# A nanobody against a RimJ/RimL family N-acetyltransferase

The starting design is a nanobody set against a helical patch on a RimJ/RimL family protein N-acetyltransferase from Bacillaceae. All structures and binding effects here are computed, not measured. Numbering runs sequentially along each chain rather than by an antibody scheme.

Target: MNLNLSTERLHLRPFNPSDAPRVQILANDPRIAETTLNIPYPYSLDDAKSWIDRHSTFIENGEIYPFAIVIRDTNEFVGAISIRPEYRHKRGEIAYWIGQKFWNKGYMTEAAERVVQFGFETLELHKIWGMSLTFNPASGKVLTKVGMTKEGTLREHFYKDGKFLNVDMFGMSKSE

Starting nanobody: EVQLVESGGGLVQAGGSLRLSCVASGIGASIDYMAWYRQPPGNERDWVATIAEDDEFYADSVKGRFTVSRDNAKNTLYLQMNSLEPEDTATYYCWDMIEEIWGQGTLVTVSS

Here is the predicted structure of the unmutated complex.
């Protein structure tokens, strides 16, 4: 399975341990933490190292395929996107974040389009879906731009930092 | 403004050694999260080594031959290059991972 994907401006590749400092620097941002479910603040170098260390097992078992988002021209790591397949139901969930300095440049949409293609063509999935916190409509716009439709809102579905959070659900099927 | 100035490049015989320096200066300059890259003639810029807090990371092609280090008193990053090969010929750049600033580069030529 080829996990080295390309777009016009990006390389999407597996992480390696040397990515940990850049992951830590970019993810250690309260604006990243408050708009994601799984990224704490503060986010330490050890948090990044521990997360990356689990990837080989995830990939070997087909549980999650994490991709480092790298700008072609500068070789800069800017964020992460993953797909989690559920082969029993032929569907996959994408989840992503990008460093605040790289927001509003179309990078996340470009990466997400490529990972959706990977999910349909390489993983042979039928449906790709994602979630966005309702108070963060910018994340939902990425999902809409890649071709997903909002399918509903789950009220108080997640608990984080003493708060219950609403999420919008988005999805697209392979023939759409 | 943070500025990075590399030095120590030059011509060296295969099997030789060279030490590169990168001096960080300016308001807010720090060497806690720094990397070395290299750009071989006619090629893209490749990652070489990173130092982040107490951790060091190396590309497979240089592991065991190159060592990254720092001198906080001089605000200087070093790259010790041993057992040099002609394939190590490149312009070497230091990069401040936090400020996202590149140095001007220093040329290393390894002759056979």
């Amino acid at each position: 399975m080829n996990l080295n994907l390309s777009t016009e401006r990006l390389h999407l590749r597996p992480f390696n341990p040397s990515d940990a400092p850049r992951v830590q620097i970019l993810a250690n941002d309260p604006r990243i933490a408050e708009t994601t479910l799984n990224i704490p603040y503060p986010y330490s170098l050890d948090d990044a190292k521990s997360w990356i260390d689990r990837h080989s097992t995830f990939i070997e078992n087909g549980e999650i395929y994490p991709f480092a988002i790298v700008i072609r021209d500068t070789n800069e790591f800017v964020g992460a996107i993953s797909i989690r397949p559920e082969y029993r139901h032929k569907r996959g969930e994408i989840a992503y974040w990008i460093g605040q300095k790289f927001w509003n440049k179309g990078y996340m949409t470009e990466a997400a389009e490529r990972v959706v293609q990977f999910g349909f063509e390489t993983l042979e999935l039928h449906k790709i879906w994602g979630m966005s916190l309702t108070f963060n409509p910018a994340s939902g716009k990425v999902l809409t731009k890649v071709g997903m439709t909002k399918e509903g809102t789950l009220r108080e579905h997640f608990y984080k930092d003493g708060k219950f959070l609403n999420v919008d659900m988005f999805g697209m099927s392979k023939s759409e | 403004e943070v500025q990075l100035v590399e030095s120590g490049g030059g011509l060296v015989q295969a099997g030789g050694s060279l030490r590169l320096s990168c001096v960080a200066s300016g308001i807010g300059a720090s060497i806690d999260y720094m990397a070395w890259y290299r750009q071989p003639p006619g090629n893209e810029r490749d990652w070489v080594a990173t130092i982040a807090e107490d951790d060091e990371f190396y590309a497979d092609s240089v592991k065991g031959r190159f060592t990254v280090s720092r001198d906080n008193a001089k605000n200087t990053l070093y790259l010790q290059m041993n057992s040099l090969e002609p394939e190590d010929t490149a312009t070497y750049y230091c990069w401040d991972m936090i400020e996202e600033i590149w140095g001007q580069g220093t040329l290393v030529t390894v002759s056979s």

The binder's Tyr33, Thr50, Ala52, Phe57 and Met97 surround target Pro21, and Tyr33 also hydrogen-bonds to target Gln24. On one flank, CDR2 reaches target Leu45 and Lys49. On the other, CDR3 meets target Arg22, Ile25, Glu76 and Lys101. Each design is made from, and compared with, the best so far, called the parent sequence.

## The surface around target Pro21

Y33W/T50Y is predicted to bind far more weakly. In the parent sequence, both binder positions rest on target Pro21, and the variant cannot be placed on the target with confidence. Two larger side chains may crowd the proline, and tryptophan lacks the hydroxyl that tyrosine can offer target Gln24.

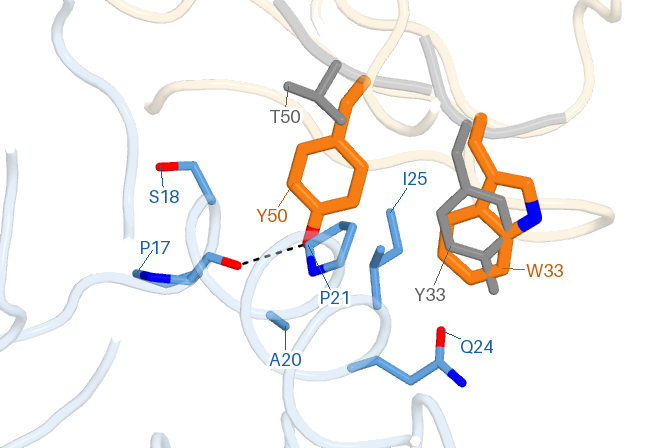
Y33W/T50Y near target Pro21, Gln24 and Ile25, with old side chains gray, new ones orange and target residues blue. Dashes in these pictures mark polar contacts in a single prediction; some don't hold up in repeat predictions, and the text doesn't count them.

With D55E/F57L/M97L, computed binding goes down sharply. Binder Asp55 pairs with target Lys49, Phe57 covers target Pro17, Ser18 and Pro21, and Met97 lies against target Pro21 and Arg22. No reliable complex emerges after the mutations. Losing the flat ring at 57 could matter, but its effect cannot be separated from the others.

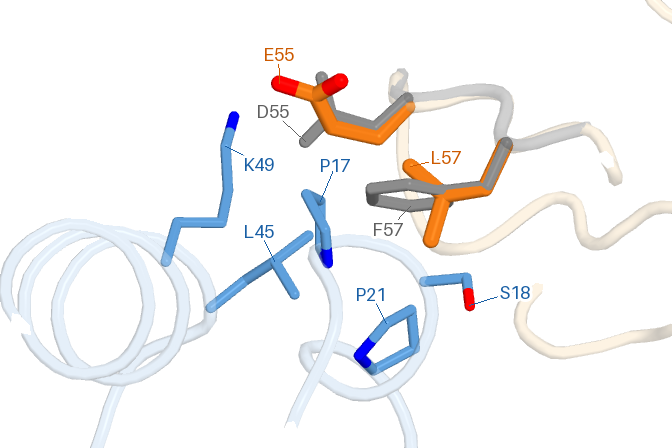
D55E and F57L overlaid on the parent complex, near target Pro17, Pro21 and Lys49.

Predicted affinity is higher for I31V/I98K. Binder position 31 makes no lasting contact either way. Lys98 lies against target Ile25 as isoleucine did, probably using its hydrocarbon stem while its charge stays in water. Binder Tyr37 gains contact with target Asn75, and Glu100 with target Arg22 and Phe102, so a subtle reseating may contribute. Both mutations are kept.

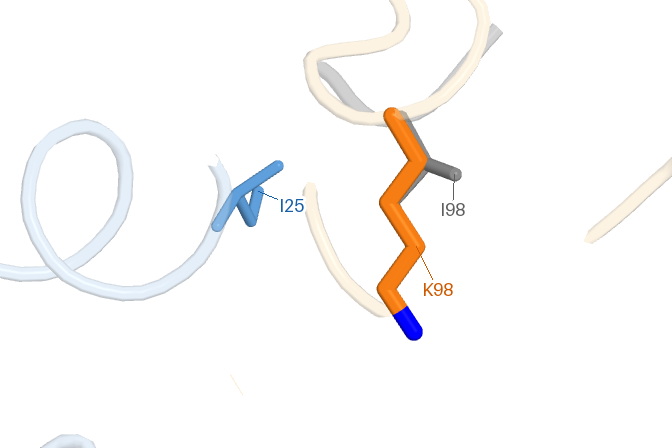
I98K beside target Ile25.

Y33F/A52G is predicted to destabilize the complex greatly, leaving its arrangement uncertain. Phenylalanine removes the binder hydroxyl available to target Gln24. Glycine removes the methyl group that touches target Pro21 and may loosen CDR2. This design alone cannot say which loss matters.

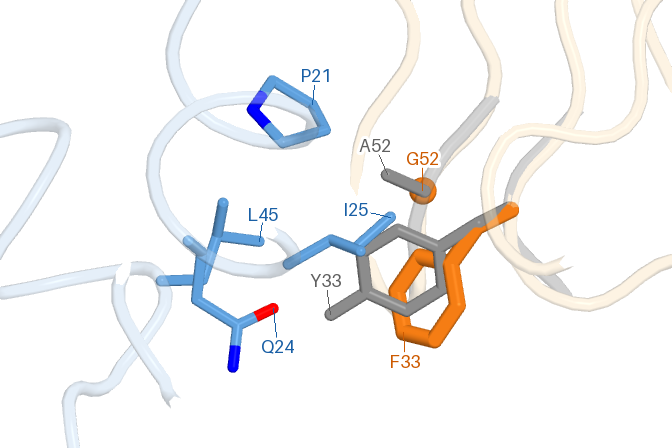
Y33F/A52G overlaid on the parent complex, near target Pro21, Gln24 and Ile25.

## CDR2 and CDR3 at the flanks

Computed binding goes up with F57W/E99R. Binder Trp57 still covers target Pro17, Ser18 and Pro21, and adds a hydrogen bond to the Pro17 backbone. An indole supplies both a broad face and an NH donor, which plausibly suits this site. Binder Glu99 only grazed target Lys101, and Arg99 has no steady partner. Some packing on target Arg22, Asn75 and Glu76 is lost, but the pair carries forward.

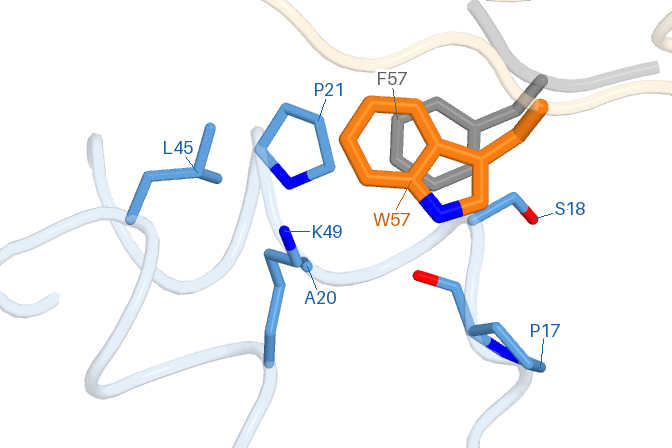
F57W beside target Pro17, Ser18 and Pro21.

D54E/E56T/W95K is predicted to bind more tightly and becomes the parent sequence. Binder positions 54 and 56 stay clear of the target. Lys95 gives up the tryptophan's contact with target Arg22, and binder Glu100 loses its salt bridges to target Arg22 and Lys101. These contacts do not explain the gain, though they suggest that those interactions are dispensable.

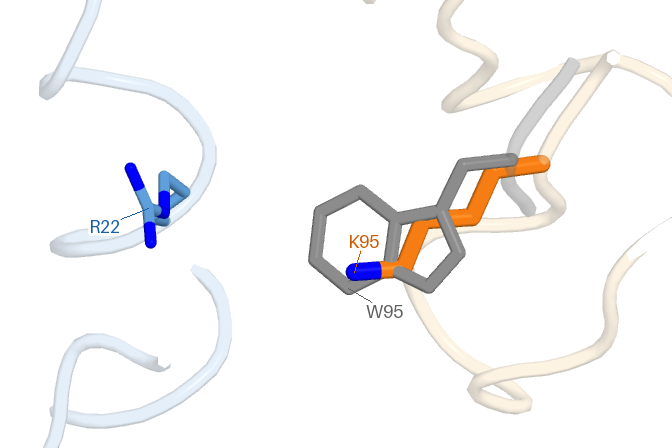
W95K near target Arg22.

For W57Y/M97L/K98I, predicted affinity is much lower, and no dependable binding geometry is found. In the parent sequence, binder Trp57 now stretches from target Pro17 to Leu45 and Lys49, a span tyrosine may not cover. Leucine also replaces Met97 against target Pro21. Ile98 served in the starting design, so it seems less likely to explain the whole loss.

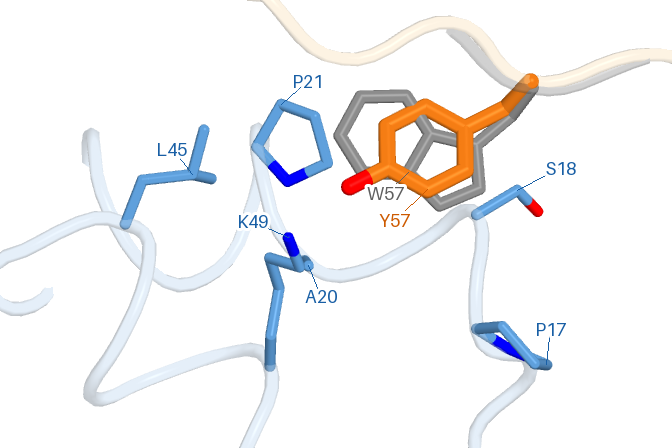
W57Y overlaid on the parent complex, near target Pro17, Pro21, Leu45 and Lys49.

## Binder positions 33, 50 and 97 and their neighbors

Y33D/E53Q sends computed binding far down, and the model no longer settles on a trustworthy complex. Binder Tyr33 covers target Pro21, Gln24 and Ile25, while Glu53 leans on target Leu45. Glutamine keeps the shape of glutamate. Aspartate is the likelier problem, since it puts a short, charged group on a largely nonpolar surface.

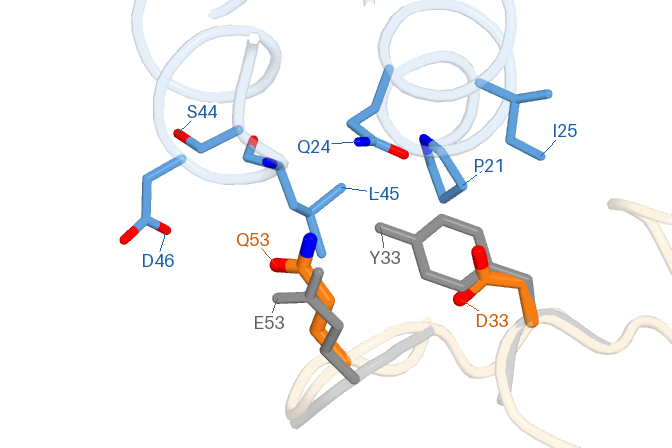
Y33D/E53Q overlaid on the parent complex, near target Pro21, Ile25 and Leu45.

Y33F/T50V/M97F is predicted to stabilize the complex, and all three mutations are retained. Binder Phe33 keeps target Pro21 and Ile25 without bonding to Gln24, and Phe97 takes over methionine's place on Pro21. Val50 touches target Ser18, where threonine only brushed Pro21. In the binder framework, Tyr37 gains a hydrogen bond to target Ser18 and Trp47 reaches target Pro17, while a few CDR2 contacts fade.

Aromatic faces stack well on proline rings, which may underlie the gain. Because Phe33 is tolerated here, the earlier Y33F/A52G result points toward the glycine, although the surrounding sequence differs.

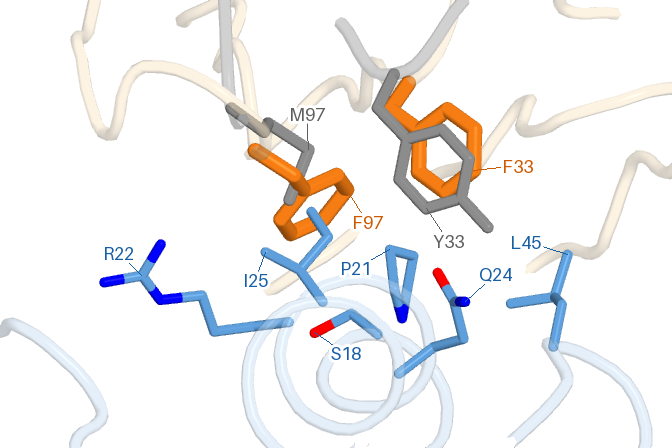
Y33F and M97F around target Pro21, Arg22 and Ile25.

With V50T/E53G, the binder is predicted to bind much more weakly. It shifts on the target: binder Thr50 moves to target Pro21, and Gly53 lets go of target Leu45. Binder Phe33 loses Pro21, the new Tyr37 and Trp47 contacts disappear, and Lys95 comes near the likewise positive target Arg22. Earlier parent sequences carried Thr50, so the glycine may contribute, but neither mutation is tested alone.

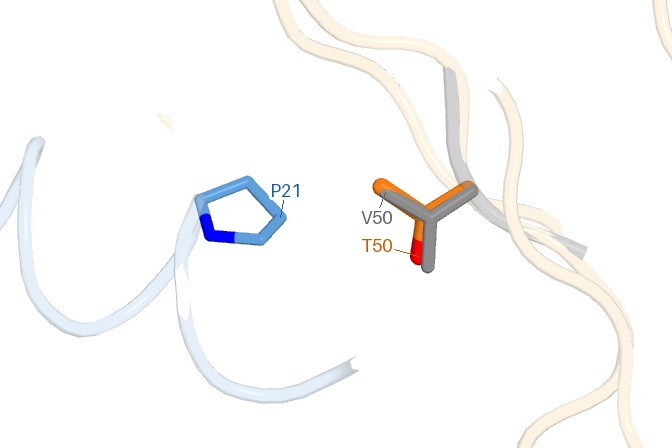
V50T near target Pro21, with the parent binder overlaid on the new binding position.

F33N/A52P/F97P has far lower predicted affinity and no credible docked structure. It removes both of the binder's phenylalanines from target Pro21. Asparagine is a small, polar substitute, and the prolines may distort CDR2 and CDR3.

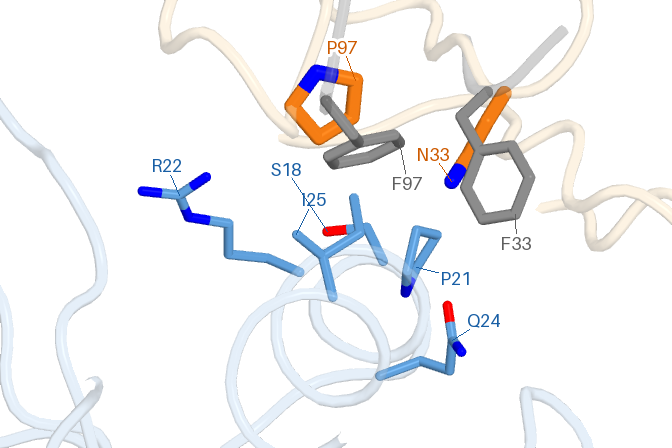
F33N and F97P overlaid on the parent complex, near target Pro21, Arg22 and Ile25.

## CDR2 and the helix bearing target Leu45

Computed binding drops steeply for D55L/F97V. Binder Leu55 touches target Leu45 and escapes the aspartate's like-charge approach to target Asp46, but forfeits the salt bridge to target Lys49. Val97 contacts target Pro21 and Arg22 without an aromatic face. Binder Lys98 and Glu100 gain hydrogen bonds, which apparently do not compensate.

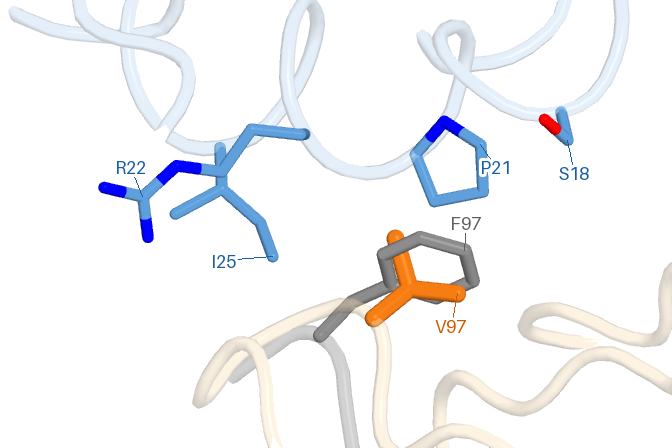
F97V beside target Pro21 and Arg22.

F33L/D55Y/F97L is predicted to destabilize the complex substantially. Binder Leu33 loses target Pro21 and only skims Ile25, while Leu97 stays on Pro21. Tyr55 trades the salt bridge with target Lys49 for a hydrogen bond to target Asp46. Hydrophobic character alone may not replace the rings, though the lost charge pair could also account for the result.

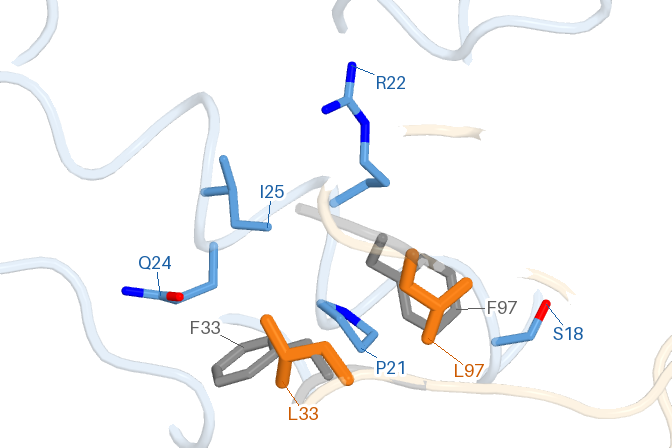
F33L and F97L near target Pro21 and Ile25.

Predicted affinity is also much lower with F33H/E53H/D55I. Binder His33 keeps target Pro21 and Ile25 and restores a hydrogen bond to Gln24. His53 and Ile55 both touch target Leu45. The clearest loss is again the salt bridge to target Lys49, and burying a more polar ring at 33 may add a cost.

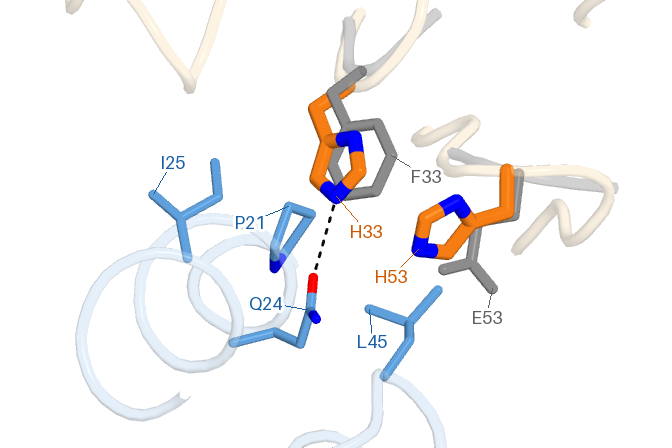
F33H and E53H near target Pro21, Gln24, Ile25 and Leu45.

A52T/E53F is predicted to bind far more weakly. Binder Thr52 presses on target Leu45, which alanine hardly reached, but Phe53 loses the glutamate's contact there. Binder Phe33 comes off target Pro21, despite a new hydrogen bond from Glu100 to the target Phe77 backbone. Extra bulk in CDR2 may disturb the central packing.

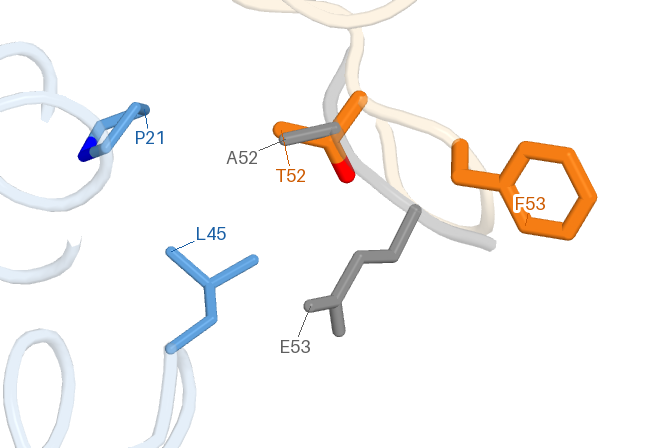
A52T/E53F near target Pro21 and Leu45.

## The whole interface

The best design combines I31V/I98K, F57W/E99R, D54E/E56T/W95K and Y33F/T50V/M97F. It is predicted to bind far more tightly than the starting design, with a confidently modelled interface.

Final nanobody: EVQLVESGGGLVQAGGSLRLSCVASGIGASVDFMAWYRQPPGNERDWVAVIAEEDTWYADSVKGRFTVSRDNAKNTLYLQMNSLEPEDTATYYCKDFKREIWGQGTLVTVSS

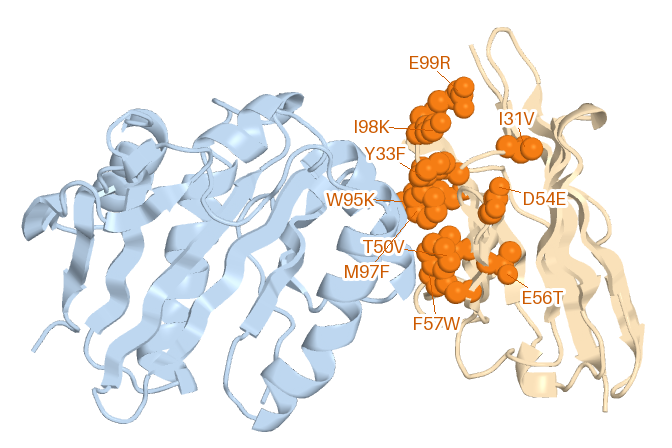
The final complex, with the target pale blue, the binder pale orange and side chains that differ from the start as orange spheres.

Mutations always come in groups, so individual preferences are inferences. The predictions favor aromatic cover of target Pro21 by binder Phe33, Phe97 and Trp57, with the tryptophan also hydrogen-bonding to the target Pro17 backbone. Binder Val50, Tyr37 and Trp47 cover the area around target Ser18, and the stem of Lys98 lies on target Ile25.

Toward the other helix, they favor a small alanine at binder position 52, Glu53 against target Leu45, and Asp55 paired with target Lys49 despite nearby Asp46. Binder Glu100 pairs with target Arg22 in the final model, but that bridge and a hydrogen bond to target Gln24 both appear optional.

The predictions argue against small polar side chains at binder position 33, leucine, valine or proline at 97, a smaller side chain at 57, glycine at 52 or 53, and replacing Asp55. New peripheral hydrogen bonds do not rescue computed binding in designs that give up the central rings or the charge pair with target Lys49.